Side-chain changes in a minibinder against a DUF4219 protein

The target is the DUF4219 domain-containing protein from Austropuccinia psidii MF-1.

Target sequence: MTDKITDSKDLTHIPILDGTNFSQWNIRMKIHLRAKDLLDVCKKSLPGDATIPATNKWTKASYDAINIITTRISERVFLKVINSETTKKANLLWSKINEQYGSKRLINRGRVWIDWQRCFYNSNLQNYIDSCRKLLMELENVSIKVPNELLSHSLLGKLGGDSNLQQLVESLTLKDELIECPNIILTHLQDYVHLPKTKRSKSHQLAFCTSVNHE

Starting binder sequence: SERLIRKRDRFLELLREEDAKFLELFKGDDDIYREAVRFVEEAERRLVRNFNKLIEAARERERRAQ

The two are predicted to dock like this:
């Protein structure tokens, strides 16, 4: 019986949640969970005065619900909603999915775009790289299809006012092979941060490359 | 410096298109819409200023090489 609770043939009518189809996923998942008597553990917490047998039954039902839910979410959604608490309590997983993908999703998308626009460089390049990585992940998580060319120009453009970075930023801006690759641009910036300050003058990189014409 | 100017102009075109799409999401809430417009316009002005500094630095290097 328990081995069939996650049978994929039983679940094929439920679409895989990917951020574009929450309404359809939600309706079909609720119907399925209700039919298995698992919807209550997703919607309610265990009362604080529950007996040990009731707690054990609730815990088992939570694991069963979590197993069903996680078979019908994409890997990107899985990575966003699964943590040490949501692997143990179905109501926390259900609440997290509804918070991230439910009826307030549109406002969250707009907020994430505004947060990207408000991300600014404050003379600490490592902090800036870290902020850009986080915000690129947030844009992806809310399923905003922003052109990578725009993201690349934006992250480099925010650095254009620092005279110490201007030649690096100019070089990266002009590399047409990077225009669609904001994460690769961030890797180049990370490599620059790890160079010793004397190597940022490029003499050590030329010697390492062992060629006569490399700058 | 001509390539940087074309990159700046292409960037602004893309930025304004995406900003318009996201501002449409808030047109039903005047407080959020006004806040979003203010931040988008400020971010655009900062990016243009920084890009123009990049262009001017490239032009100065070109003048000194002549």
């Amino acid at each position: 019986m328990t081995d069939k609770i996650t049978d994929s043939k039983d679940l094929t009518h439920i679409p895989i949640l990917d951020g574009t189809n929450f309404s359809q996923w939600n309706i079909r998942m609720k119907i399925h969970l209700r039919a298995k008597d698992l919807l209550d553990v997703c919607k309610k917490s265990l009362p604080g005065d529950a007996t040990i047998p009731a707690t054990n039954k609730w815990t088992k039902a939570s694991y069963d619900a979590i197993n069903i839910i996680t078979t019908r979410i994409s890997e990107r959604v899985f990575l966003k909603v699964i943590n040490s608490e949501t692997t143990k309590k179905a109501n926390l997983l259900w609440s997290k999915i509804n918070e991230q993908y439910g009826s307030k999703r549109l406002i969250n998308r707009g907020r994430v775009w505004i947060d990207w626009q408000r991300c600014f460089y404050n003379s600490n390049l490592q902090n800036y790289i870290d902020s850009c990585r986080k915000l690129l992940m947030e844009l992806e998580n809310v399923s905003i299809k922003v052109p990578n060319e725009l993201l690349s120009h934006s992250l480099l453009g925010k650095l254009g006012g620092d005279s110490n970075l201007q030649q690096l930023v100019e070089s990266l801006t002009l590399k047409d092979e990077l225009i669609e690759c904001p994460n690769i641009i961030l890797t180049h910036l990370q490599d620059y941060v790890h160079l010793p300050k004397t190597k940022r003058s490029k003499s050590h990189q030329l010697a390492f490359c062992t060629s006569v014409n490399h700058e | 410096s001509e390539r940087l100017i074309r990159k700046r102009d292409r960037f602004l075109e893309l930025l304004r298109e995406e900003d318009a799409k996201f501002l449409e999401l808030f047109k039903g809430d005047d407080d959020i819409y006004r806040e979003a417009v203010r931040f988008v316009e400020e971010a655009e002005r900062r990016l243009v200023r920084n890009f123009n500094k990049l262009i001017e630095a490239a032009r100065e290097r070109e003048r000194r090489a002549q």

All structures and shifts in binding described here are computed by a model that assesses predicted interfaces, and none is measured.

The first design changes R to S at position 61, in the binder's second helix, and predicted binding is essentially unchanged. R61 forms a salt bridge with target E170, whereas the short serine makes no lasting contact. The bridge appears to contribute little, as is common for charge pairs exposed to water. The starting sequence remains the baseline, the best design so far.

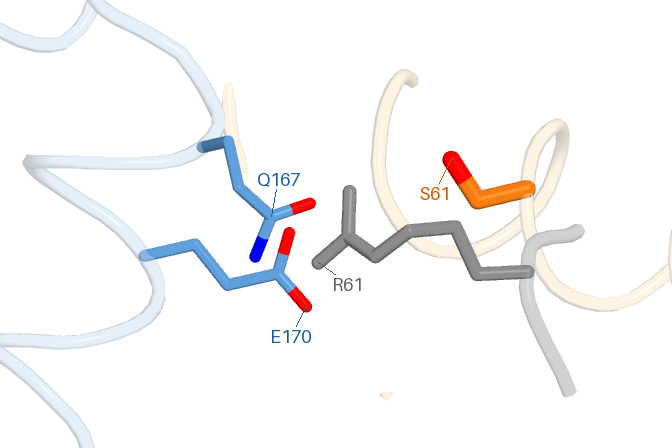
R to S at position 61 near target Q167 and E170, with the old side chain gray, the new one orange and target residues blue. These views use one predicted model apiece and draw its polar contacts as dashes; only those that persist from model to model count as bonds in the text.

Changing N to K at position 50 and L to E at position 54 gives far lower predicted affinity. In the baseline, binder N50 hydrogen-bonds to the backbone of target G157 and lies against G160 and G161, while binder L54 rests on target Q166, V169 and E170. The model cannot place the variant reliably, so its contacts are unknown. Lysine may fit poorly against the glycines, and glutamate may be repelled by E170.

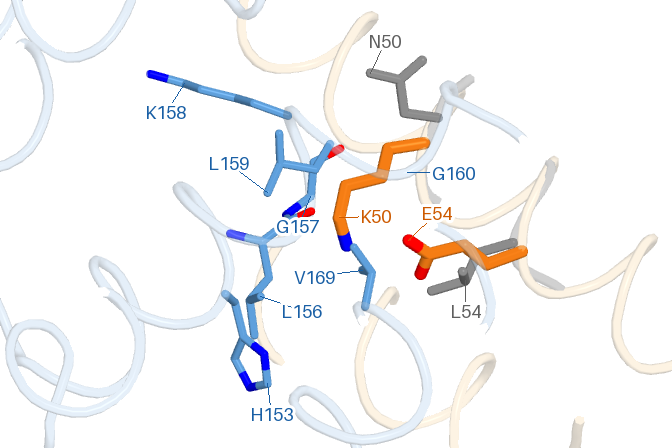
N to K at position 50 and L to E at position 54, laid onto the baseline pose near target H153, L156 to G160 and V169.

With F to A at position 26, in the first helix, predicted affinity stays about the same. The ring's contacts with target G110 and I114 disappear, while binder F39 gains one with target Q117. The ring seems dispensable here, but the baseline keeps it.

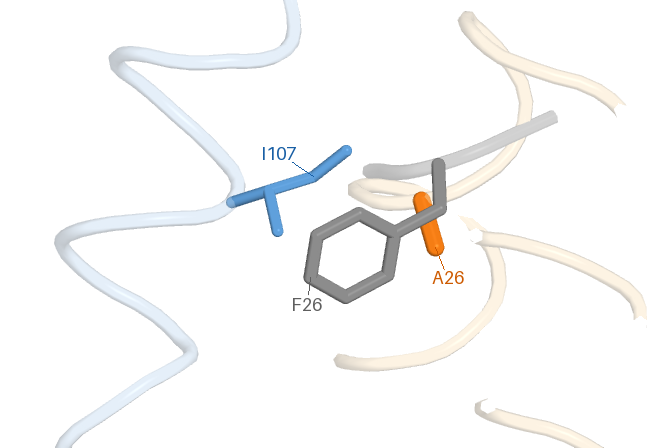
F to A at position 26 near target I107, with the old binder laid onto the new pose.

A design combining D to F at position 19 with L to W at position 47 is predicted to bind more weakly. Binder F19 replaces a hydrogen bond to target W113 with packing. Binder W47 keeps leucine's contacts with target G157 and K158 and adds Q117 and S154, but binder F39 and A43 lose target R118 and Q117, respectively. The bulky indole may crowd its neighbors, although either change could be responsible.

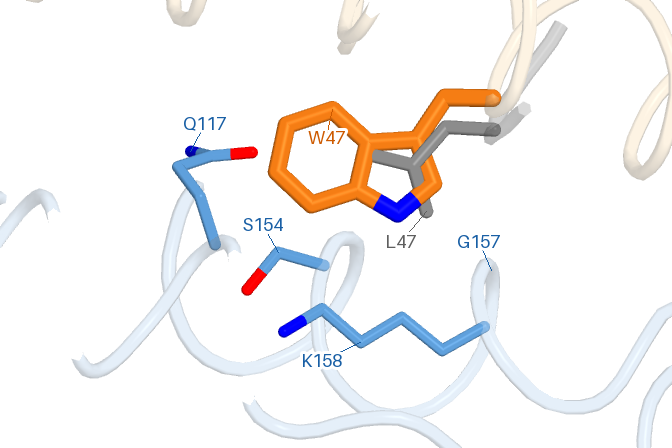
L to W at position 47, with target Q117, S154, G157 and K158.

Predicted binding is reduced by L to Y at position 14. Leucine on the first helix touches both target E149 and L150, whereas tyrosine retains only E149. Losing the hydrophobic pairing of two leucines probably outweighs a new contact between binder F39 and target Q117.

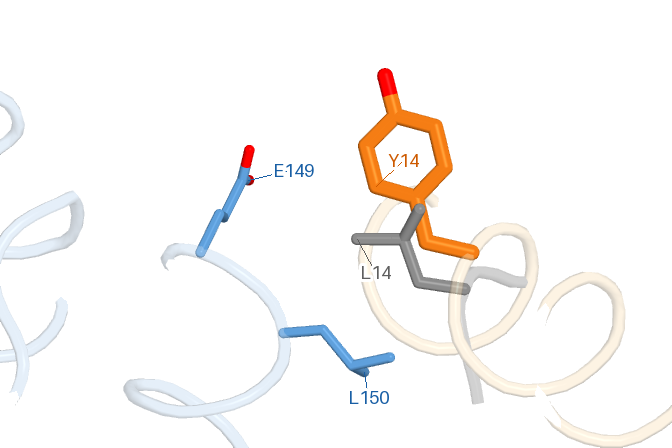
L to Y at position 14, beside target E149 and L150.

The next design changes L to Y at position 47 and is predicted to bind more tightly. Tyrosine preserves the second helix's packing against target G157 and K158, extends it to S154, and hydrogen-bonds to Q117 and S154. A ring tipped with a hydroxyl seems to suit this partly polar site, where leucine's side chain can offer no hydrogen bond. Although binder L4 loses contact with target T173, this design becomes the baseline.

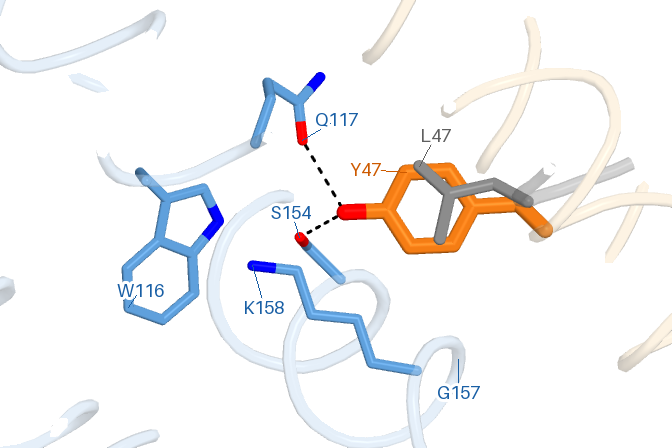
L to Y at position 47, among target W116, Q117, S154, G157 and K158.

Changing I to V at position 5 leaves predicted binding about where it was. Neither side chain at this first-helix position makes sustained contact with the target, so trimming one carbon has little to disturb. The baseline retains isoleucine.

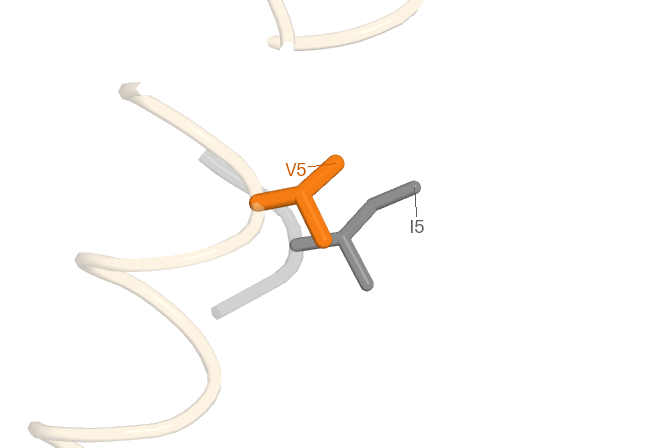
I to V at position 5, with no target residue close enough to draw.

With L to R at position 14 and F to L at position 26, the design is less likely to bind, by the model. Binder R14 touches target P147 instead of E149 and L150, and binder L26 keeps target G110 but trades I114 for I107. New contacts from binder L4 to target T173 and binder A36 to target I114 do not compensate. Since position 26 tolerates alanine, and tyrosine at 14 also gives up L150, the loss of binder L14 is the likelier cause.

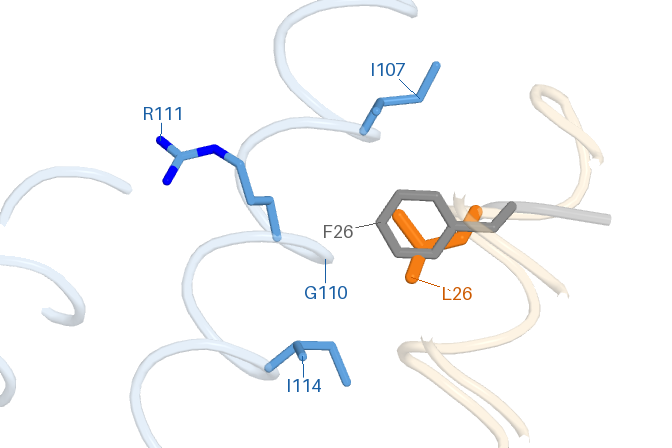
F to L at position 26, with target I107, G110, R111 and I114.

Pairing K to R at position 7 with D to K at position 19 greatly reduces predicted binding. Binder R7 keeps the salt bridge to target D176 and the contact with T173, but exchanges H153 and L174 for I179. Binder D19 only grazes target W113 and Q117, and lysine there finds no stable partner. Among other shifts, binder Y47 loses its hydrogen bond to target S154. Arginine's broader tip may fit poorly despite its conserved charge, or the charge reversal at 19 may be costly; this design cannot separate the two.

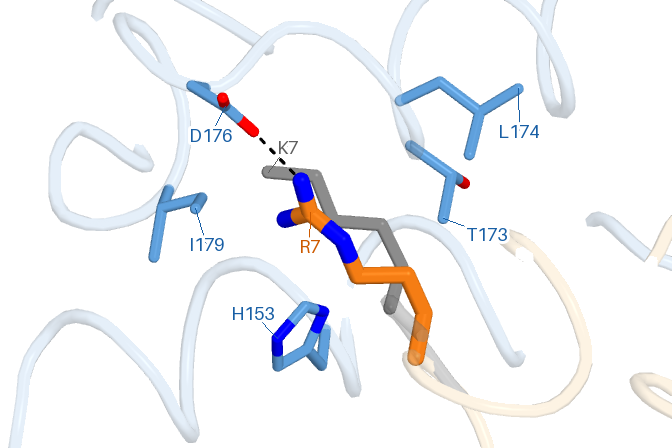
K to R at position 7, with target H153, T173, L174, D176 and I179.

For R to A at position 10 together with K to R at position 53, predicted affinity is lower. Alanine gives up both packing and a salt bridge with target E149, while either residue at 53 merely skims target G160, G161 and Q166. Binder F51 also gains target T173, and binder N50 loses target G161. The missing E149 interaction is the most plausible explanation, though it is not tested alone.

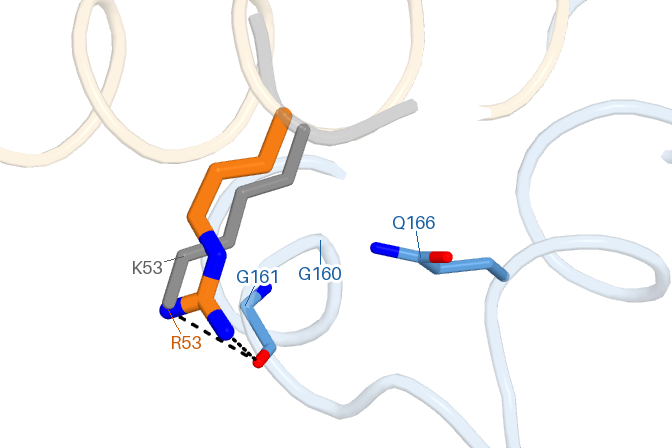
K to R at position 53, near target G160, G161 and Q166.

A design with L to Y at position 4 and Y to Q at position 47 is predicted to bind more weakly. Binder Y4 keeps target E170 and L174 and adds T173. Binder Q47 still hydrogen-bonds to target Q117 but loses S154, G157 and K158, and nearby binder N50 loses its hold on the target's glycines. This suggests that a hydrogen bond cannot replace the ring's packing at 47, although the change at 4 may contribute.

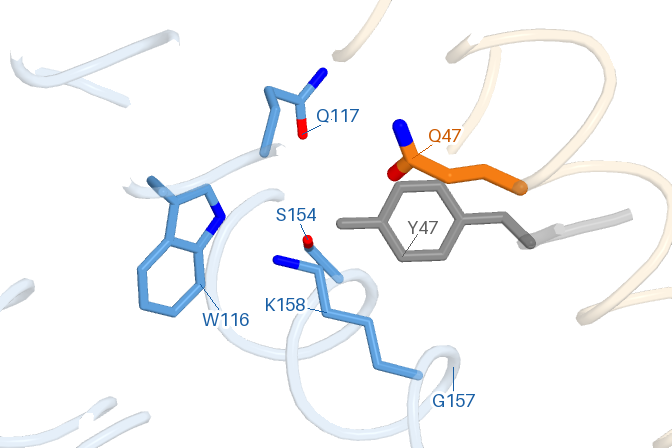
Y to Q at position 47, with target W116, Q117, S154, G157 and K158.

Changing R to Y at position 3 and L to Y at position 25, at opposite ends of the first helix, lowers predicted affinity. Binder Y3 still touches target L174, but loses arginine's hydrogen bond to that residue's backbone and replaces the D176 salt bridge with a hydrogen bond. Binder Y25 keeps target L106 and adds R109. The lost charge pairing may matter more than the added packing.

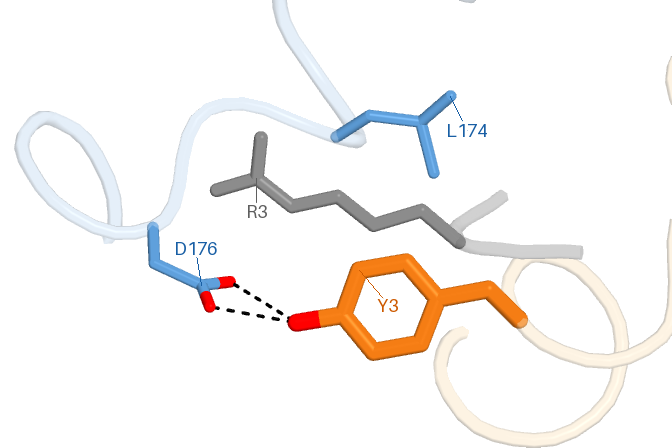
R to Y at position 3, beside target L174 and D176.

With D to N at position 29 and F to V at position 39, predicted binding is improved. Position 29, in the binder's loop, has no persistent target contact either way. Binder F39 touches only target R118 in the baseline, whereas valine meets I114, Q117 and R118. Binder E35 gains a salt bridge to target R118 and binder A43 reaches target F120, although the bond from binder Y47 to target S154 is lost. The smaller side chain may let the second helix settle closer, but its effect is not isolated. Both changes enter the baseline.

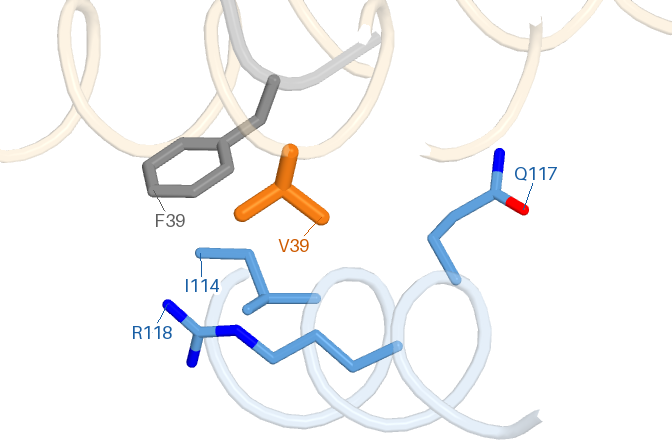
F to V at position 39, with target I114, Q117 and R118.

Combining E to M at position 18 with I to E at position 32 gives higher predicted affinity. Methionine keeps glutamate's contacts with target W113 and L150 and adds V146 and P147, while binder F22 gains target V142 and V146. Binder I32 only brushes target I107, whereas E32 forms a salt bridge with target R111. Either change could help, since one removes a charge from a hydrophobic patch and the other places a charge beside its opposite. Both are carried forward.

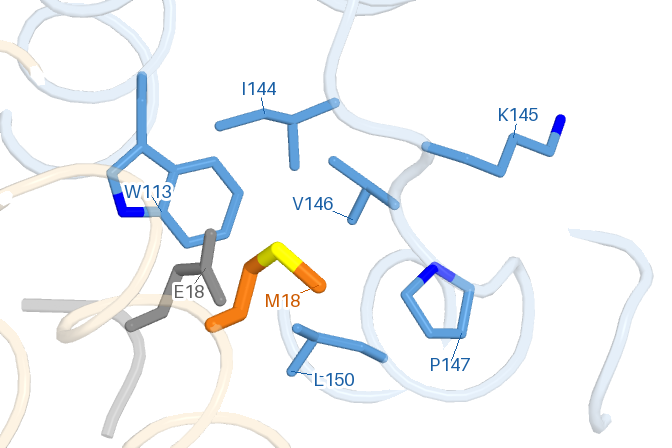
E to M at position 18, with target W113, I144 to P147 and L150.

Changing E to R at position 41 and R to E at position 49 leaves predicted affinity much the same. Neither second-helix position engages the target before or after the charge swap. Binder Y47 regains its hydrogen bond to target S154 without evident benefit, and the baseline stands.

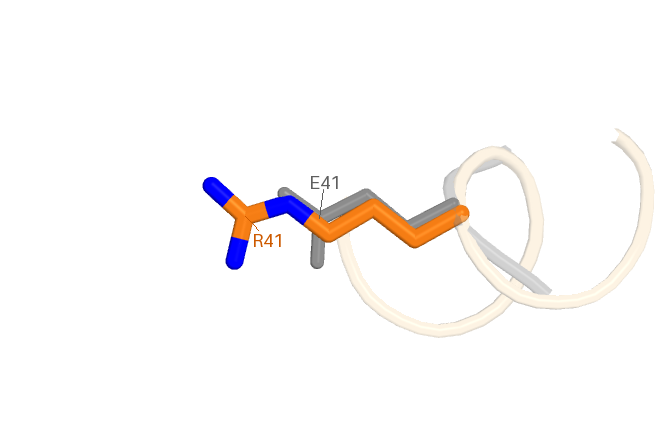
E to R at position 41, with no target residue near enough to show.

After M to I at position 18, predicted binding is effectively unchanged. Isoleucine meets the same target residues, W113, V146, P147 and L150, suggesting that this patch accepts more than one hydrophobic shape. Binder Y47 recovers its bond to target S154, while binder R10 loses its packing against target E149. Methionine stays.

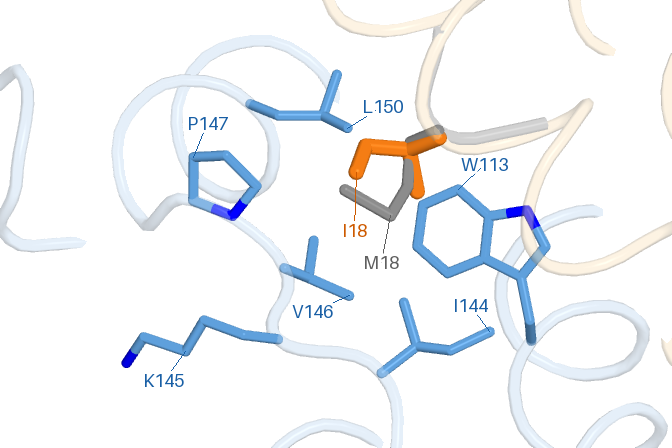
M to I at position 18, with target W113, I144 to P147 and L150.

The best design overall carries E to M at position 18, D to N at position 29, I to E at position 32, F to V at position 39 and L to Y at position 47. It is predicted to bind far more tightly than the start, and its interface is modelled with confidence.

Final binder sequence: SERLIRKRDRFLELLREMDAKFLELFKGNDDEYREAVRVVEEAERRYVRNFNKLIEAARERERRAQ

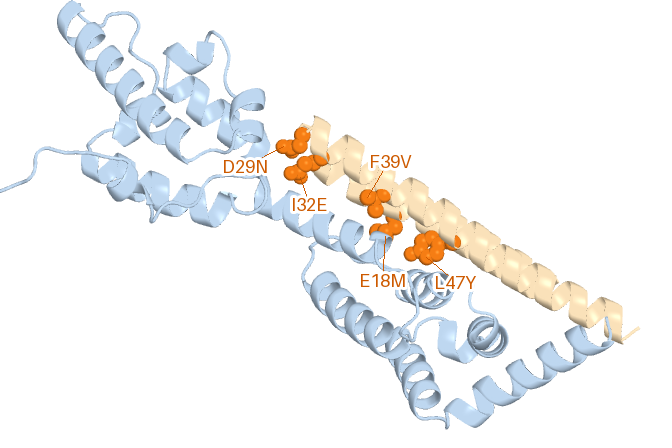
The final complex, with the target pale blue, the binder pale orange and side chains that differ from the start as orange spheres.

On the binder's first helix, the predictions favor positive side chains facing acidic ones: R3 and K7 at target D176, and R10 at target E149. Farther along, they favor leucine at 14 against target L150 and methionine or isoleucine at 18 in the hydrophobic patch around target W113. On the second helix, the clearest preference is tyrosine at 47, which combines packing with hydrogen bonding. The favored pattern also has glutamate at 32 beside target R111, a compact valine at 39, asparagine at 50 against the backbone of target G157, and leucine at 54 on target V169.

Apart from those at 14 and 47, these preferences rest mainly on paired changes and are less certain. With that caution, the predictions argue against tyrosine or arginine at 14, tryptophan or glutamine at 47, new charges at 50 and 54, removing arginine at 3 or 10, and combining arginine at 7 with lysine at 19.